User: The target is 2-amino-4-hydroxy-6-hydroxymethyldihydropteridine pyrophosphokinase from Desulfonatronospira.

Target sequence: MKYSDCSEFMQDIFISLGSNMGNPADNLERAAQLLTDLPGLSLVKKSSVYLTEPQGMKDQPWFANQVMWMRCGDSWQPLDLLAALKELEKNMGRIPGPRNGPRVIDLDILLFAGMEINEEGLILPHHGLGSRAFVLIPLLEIFPELVLPDGQVAARLLQGLEFRLEGHKIFQT

Starting nanobody, numbered sequentially along the chain: EVQLVESGGGLVQAGESLRLSCAASGSTFSNSIFGWYRQPPGKQREGVAAIQSNGLKNYAESVKGRFAISKANAKNTVYLQMNSLRPEDTAVYYCKVFLNGEYYWGQGTQVTVSS

Here is the predicted structure of the unmutated complex.
Amino acid sequence: MKYSDCSEFMQDIFISLGSNMGNPADNLERAAQLLTDLPGLSLVKKSSVYLTEPQGMKDQPWFANQVMWMRCGDSWQPLDLLAALKELEKNMGRIPGPRNGPRVIDLDILLFAGMEINEEGLILPHHGLGSRAFVLIPLLEIFPELVLPDGQVAARLLQGLEFRLEGHKIFQT
Amino acid sequence: EVQLVESGGGLVQAGESLRLSCAASGSTFSNSIFGWYRQPPGKQREGVAAIQSNGLKNYAESVKGRFAISKANAKNTVYLQMNSLRPEDTAVYYCKVFLNGEYYWGQGTQVTVSS
Repeated sequence: MKYSDCSEFMQDIFISLGSNMGNPADNLERAAQLLTDLPGLSLVKKSSVYLTEPQGMKDQPWFANQVMWMRCGDSWQPLDLLAALKELEKNMGRIPGPRNGPRVIDLDILLFAGMEINEEGLILPHHGLGSRAFVLIPLLEIFPELVLPDGQVAARLLQGLEFRLEGHKIFQT
Repeated sequence: EVQLVESGGGLVQAGESLRLSCAASGSTFSNSIFGWYRQPPGKQREGVAAIQSNGLKNYAESVKGRFAISKANAKNTVYLQMNSLRPEDTAVYYCKVFLNGEYYWGQGTQVTVSS
């Protein structure tokens, strides 16, 4: 695998991507490209794209979900990344689709190094990380031995959730 | 039609400064992300600096502390102040904007830093 010999003190970042409007796969690919193009961020790995059964609203299309593992130096702070994600969401939400109107993308910071933050507007690790199969499954695909900053083992958290996985389709109960 | 026109490139000696400009036209840019990218000889294009609509700035580690991005919103013009230039900064520099889900690129301006 590629070894970065000039960035030994880089910070690991995990971002959840989700879309259920327009062409979801294209939306995820565009968002991933935009994130990778940001100066000072570099891509380590992307998970497979998972299709996730919608919760609550019976007539919504299935979600396409993906997790990205990125690295940054100290020029990025968690609030800077949050602002960048919000800007990308806003810009992508205005893209007219040929058949479906505006495209929708959800971008969430899951983890930012080993930081624990509990402030208005930003909670890290992400508040839903331990309770959402569509987050944990792709996250564990790319980082199977993940231990959260509070010592919880991510694989064990996933074992506690009710879901059914068929290939890359996640059915929620 | 969105257009980006770069200017300010040239030949300079190591240690000197240059200021690049990128004039944007053809749209409203209030919710846009502008960036400077460069392609060194024989290398892949790489990100240098970006500025978001809220003024947040980010830099590649190799230029942090030497380069500064700024934006004049009234002119829709983005600048890259490049100080303490090194031969390794030699590249074609491109302006880029992400707007309404699309990338738009300038044609690029050559910066050559001699020792």

Expert: All structures and binding outcomes here are predictions, with no experiment behind them.

User: What does the binder edit Ser32→Leu in CDR1 do?

Expert: Predicted affinity decreases. Ser32 only grazes the target's Glu87 and Asn91, and with leucine the nanobody cannot be placed reliably, so the cause is unclear. The starting sequence remains the working design.

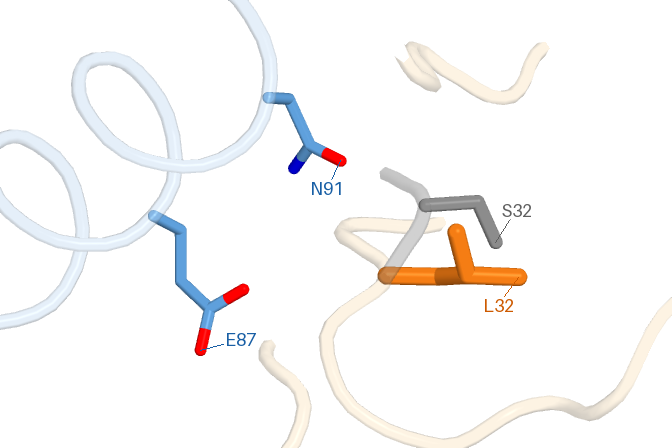
Ser32→Leu near target Glu87 and Asn91, with the old side chain gray, the new one orange and target residues blue. Only one of the repeated predictions is pictured each time, with dashes for its possible hydrogen bonds; the text follows the consensus of the predictions, so the two can differ.

User: And Asn58→Tyr in CDR2?

Expert: The predicted effect is negative. Asn58 rests against the target's Trp76, but the tyrosine variant has no dependable pose to show what the larger ring does there. Asparagine stays.

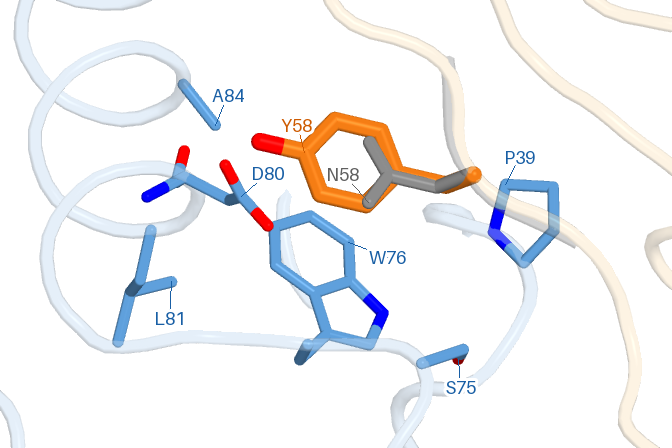
Asn58→Tyr laid onto the earlier pose, near target Pro39, Trp76 and Ala84.

User: What about Ser53→Gly/Phe98→Tyr, in CDR2 and CDR3?

Expert: Predicted affinity increases, and both edits enter the working design. Position 53 gives up its hydrogen bond to target Glu87, while the ring at 98 keeps target Leu34 and Asn91 but leaves Leu88 and Met92. Among other shifts, binder Asn31 gains a hydrogen bond to target Asn91, and binder Ile33 moves its packing there from Glu87. A better fit around Asn91 may outweigh the losses, but neither edit can be credited alone.

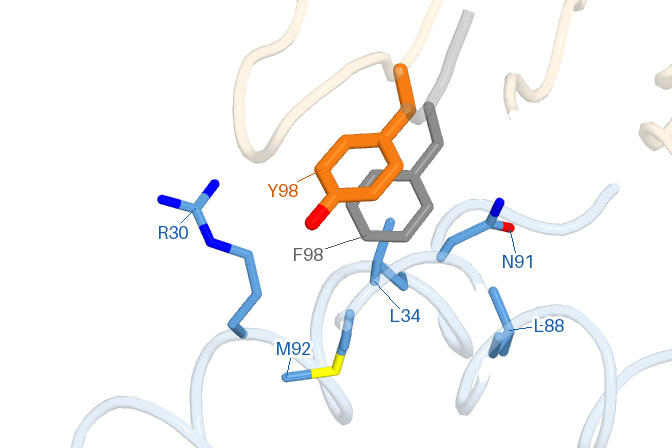
Phe98→Tyr among target Leu34, Leu88, Asn91 and Met92.

User: How does Gly101→Phe in CDR3 fare?

Expert: Predicted affinity is much lower, so glycine stays. It barely reaches target Arg30, and the variant has no reliable pose. The loop may need glycine's flexibility or lack room for a ring.

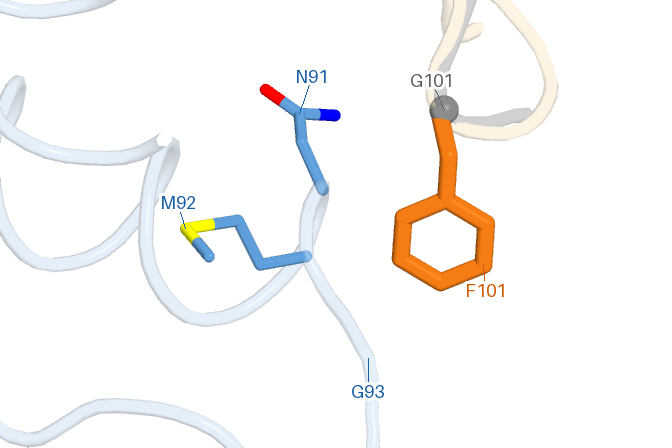
Gly101→Phe laid onto the earlier pose, beside target Asn91, Met92 and Gly93.

User: What happens with Gln52→Leu in CDR2?

Expert: The predicted effect is positive, and Leu52 is carried forward. Both side chains lie against target Ala84 and Glu87. With the partners unchanged, the likely advantage is that nonpolar leucine better suits alanine's methyl group and the carbon stretch of glutamate.

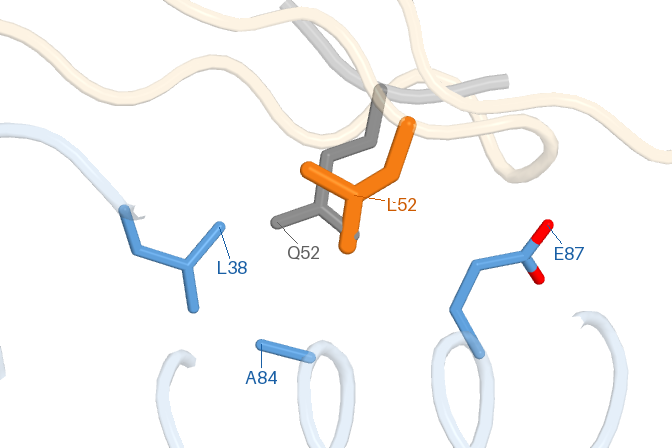
Gln52→Leu beside target Leu38, Ala84 and Glu87.

User: And Ser32→Tyr?

Expert: Predicted affinity is lower, so serine stays. Either residue only brushes target Asn91. The ring adds bulk without a new interaction, though the contacts don't explain the decline.

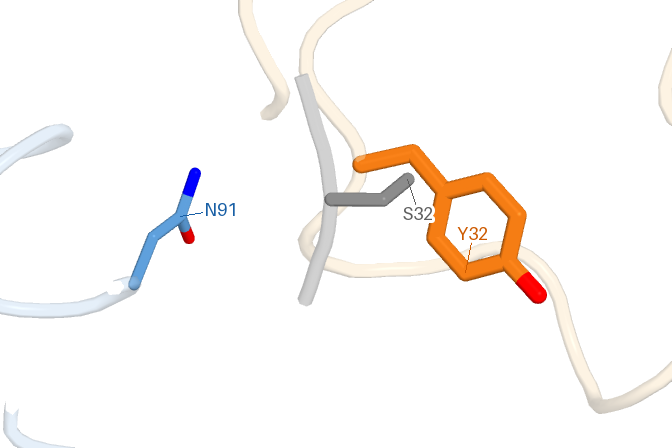
Ser32→Tyr near target Asn91.

User: What comes of Gly53→Ser/Asn58→Glu?

Expert: Predicted affinity decreases sharply, and neither edit is kept. In the working design, the Gly53 backbone now hydrogen-bonds to target Glu87, and Asn58 meets target Trp76. The variant cannot be placed with confidence. A charge beside that tryptophan may be costly, but this step cannot separate the two edits.

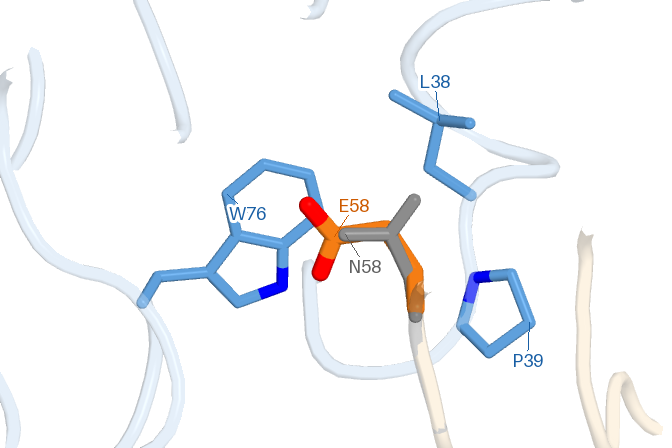
Asn58→Glu laid onto the earlier pose, near target Leu38, Pro39 and Trp76.

User: What does Ala50→Ile in CDR2 do?

Expert: The predicted effect is strongly negative. Both residues sit against target Pro39, but binder Gly53 loses its hydrogen bond to target Glu87, while binder Asn58 gains one to the backbone of target Ser75. The branched side chain may push CDR2 out of position. Alanine stays.

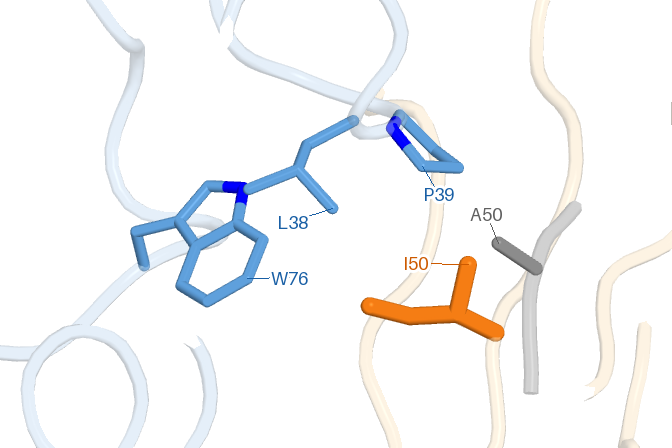
Ala50→Ile beside target Leu38, Pro39 and Trp76.

User: And Tyr59→Val, also in CDR2?

Expert: Predicted affinity is far lower, so tyrosine is retained. It only skims target Pro39, Gly40 and Ser75, and valine still skims the first two, while binder Asn58 gains a hydrogen bond to the target's Ser75 backbone. These small changes don't account for so large a loss.

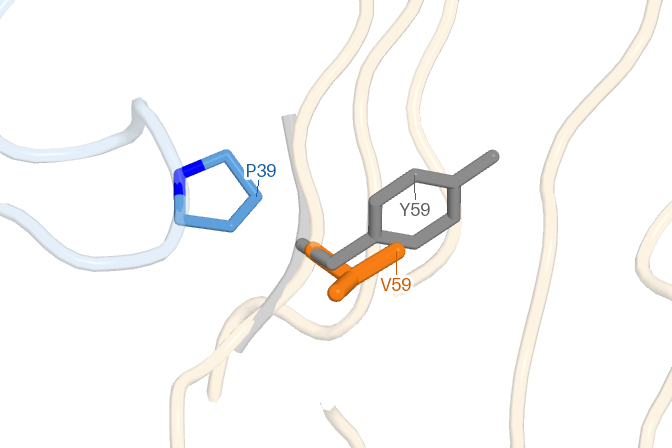
Tyr59→Val near target Pro39.

User: How about Asn58→Phe?

Expert: Predicted affinity is higher, and Phe58 joins the working design. Where asparagine packs only against target Trp76, phenylalanine also reaches Pro39 and Ala84, suggesting a good match to a nonpolar patch. In the binder's framework, Lys64 replaces Glu61 in hydrogen-bonding to target Ser75. Tyrosine's earlier loss here could reflect its extra hydroxyl or the different residues then at 52, 53 and 98.

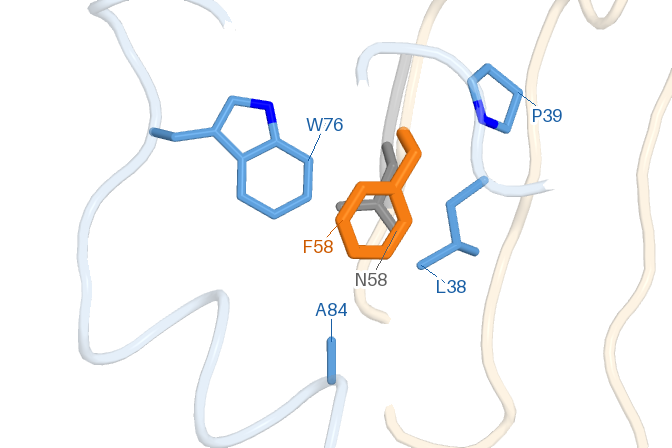
Asn58→Phe among target Leu38, Pro39, Trp76 and Ala84.

User: What does Asn54→Gly in CDR2 do?

Expert: Predicted affinity decreases. Asn54 hydrogen-bonds to the backbone of target Ala83, and both packs against target Glu87 and bonds to it through its own backbone. Glycine keeps only that last bond. Binder Leu52, Gly53 and Phe58 also lose contacts, so the asparagine, which stays, probably steadies the loop.

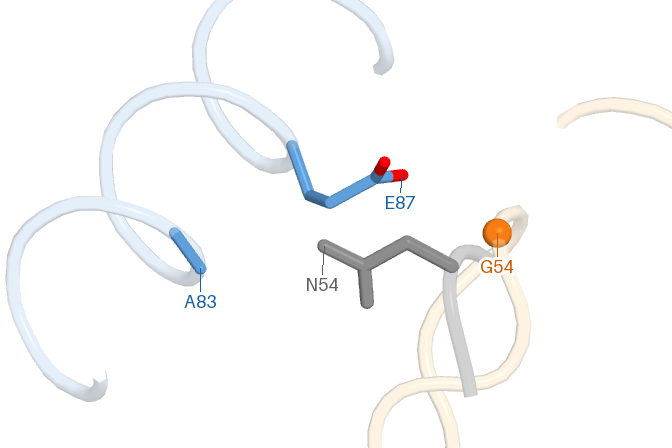
Asn54→Gly beside target Ala83 and Glu87.

User: And Ile33→Met/Asn54→Gly?

Expert: The predicted effect is strongly negative, and the pair is dropped. In CDR1, Met33 adds target Leu34 and Leu88 to isoleucine's contact with Asn91. However, Gly54 again loses the bond to target Ala83, and binder Asn31 loses its bond to target Asn91. The wider nonpolar contact apparently fails to compensate.

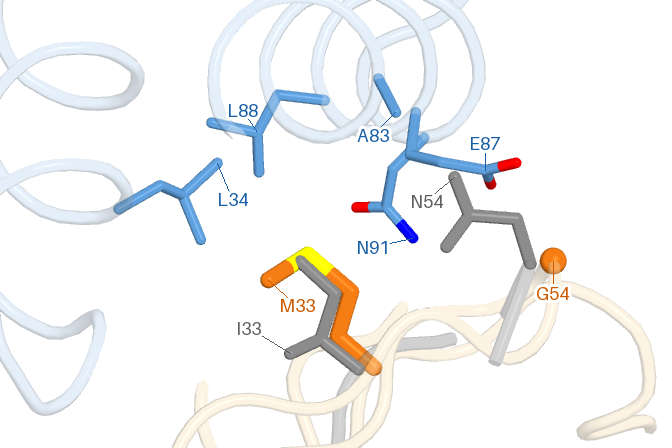
Ile33→Met/Asn54→Gly with target Leu34, Ala83, Glu87, Leu88 and Asn91.

User: What about Tyr59→Met?

Expert: Predicted affinity is essentially unchanged, and the working design keeps tyrosine. Both residues make only glancing contact with target Pro39 and Gly40. Since methionine is tolerated, valine's problem may be its short, branched shape rather than the missing ring.

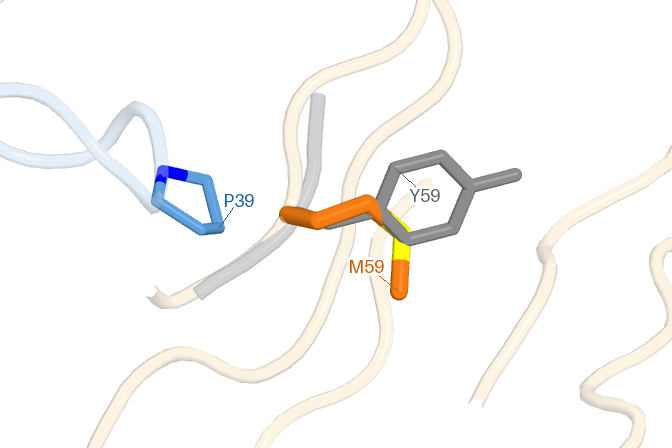
Tyr59→Met near target Pro39.

User: What does Ile33→Met do alone?

Expert: Predicted affinity is lower, so isoleucine stays. Methionine trades target Asn91 for Leu34 and Leu88, and binder Asn31 again loses its hydrogen bond to Asn91. Holding that target asparagine seems to matter more than reaching the leucines. This edit and Asn54→Gly each hurt alone, consistent with their larger combined loss.

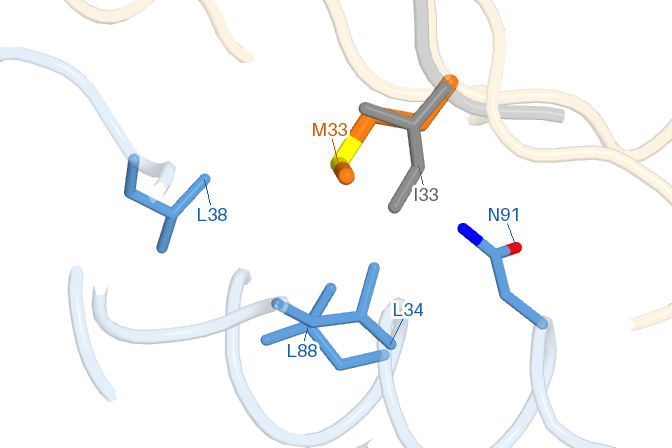
Ile33→Met among target Leu34, Leu38, Leu88 and Asn91.

User: And Asn31→Phe in CDR1?

Expert: The predicted effect is negative. Asn31 hydrogen-bonds to target Asn91 and the backbone of target Lys90. A phenyl ring can form neither bond and hardly reaches Asn91, which likely explains the loss. Asparagine stays.

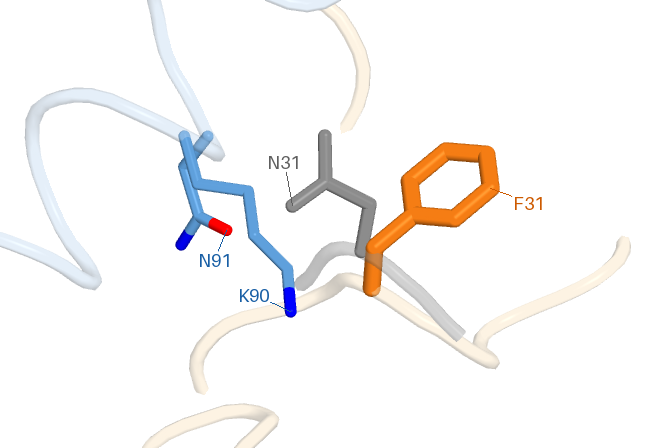
Asn31→Phe beside target Lys90 and Asn91.

User: How does Leu52→Asn fare?

Expert: Predicted affinity decreases greatly, and leucine is kept. It covers target Ala84 and Glu87, whereas the asparagine variant has no trustworthy pose. Together with the glutamine result, this suggests the site favors a nonpolar side chain over an amide.

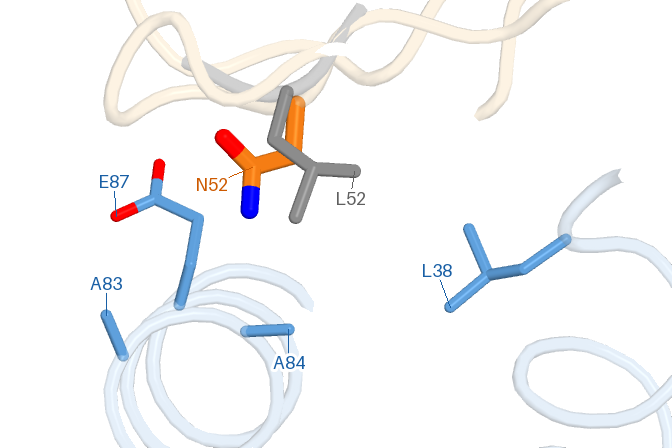
Leu52→Asn laid onto the earlier pose, near target Leu38, Ala83, Ala84 and Glu87.

User: What happens with Tyr98→Trp?

Expert: Predicted affinity stays about level, so tyrosine remains. Tyr98 lies against target Leu34 and Asn91, while tryptophan spans Gln33, Leu34 and Asp37. The binder backbone at 98, 100 and 101 gains hydrogen bonds to target Asn91, but binder Asn31 loses its own, and binder Leu56 and Phe58 lose some packing. The gains and losses appear to cancel.

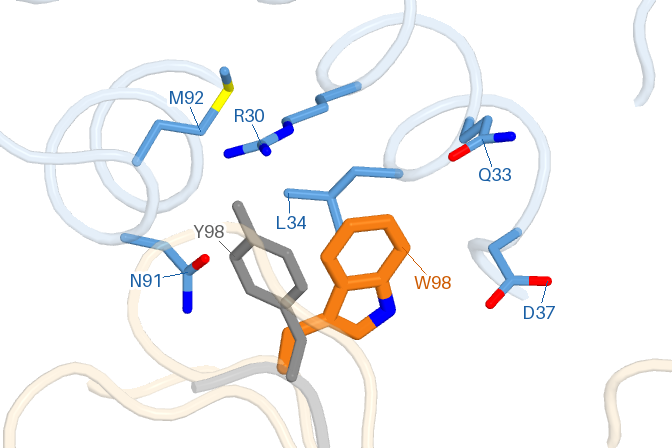
Tyr98→Trp among target Gln33, Leu34, Asp37 and Asn91.

User: And Ser32→Tyr/Asn54→Gly?

Expert: Predicted affinity is lower, and neither edit is kept. Tyr32, like serine, scarcely meets target Asn91, while Gly54 loses the hydrogen bonds to target Ala83 and Glu87. Binder Asn31, Leu52 and Gly53 lose contacts too. Each edit is unfavorable alone, and pairing them brings no rescue.

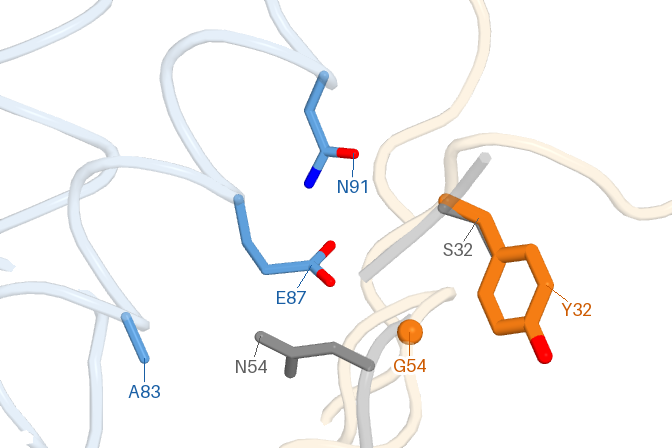
Ser32→Tyr/Asn54→Gly with target Ala83, Glu87 and Asn91.

User: Which design is best overall?

Expert: The one carrying Gln52→Leu/Ser53→Gly/Asn58→Phe/Phe98→Tyr. Its predicted affinity is far higher than the starting nanobody's, and its interface is modelled with confidence.

Final sequence: EVQLVESGGGLVQAGESLRLSCAASGSTFSNSIFGWYRQPPGKQREGVAAILGNGLKFYAESVKGRFAISKANAKNTVYLQMNSLRPEDTAVYYCKVYLNGEYYWGQGTQVTVSS

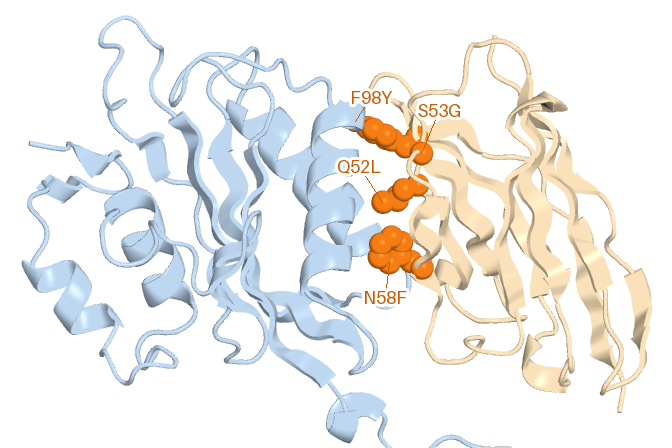
The whole final complex, with the target pale blue, the binder pale orange and side chains that differ from the start as orange spheres.

User: What does this target want from a binder?

Expert: The predictions favor nonpolar packing from CDR2, with Leu52 against target Ala84 and Glu87, Phe58 against target Pro39, Trp76 and Ala84, and a small Ala50 beside that proline. They favor polar side chains where hydrogen bonds form: Asn54 at the target's Ala83 backbone, and Asn31, supported by Ile33, at target Lys90 and Asn91. Binder Gly53 and Tyr98 are favored as a pair, with tryptophan about as good at 98. Binder Tyr37, Lys96 and Tyr103 make polar contacts with target Asp37, though no step tests them.

The predictions disfavor bulk at binder positions 32, 50 and 101, amides at 52, methionine at 33, valine at 59, and giving up the hydrogen-bonding asparagines at 31 and 54.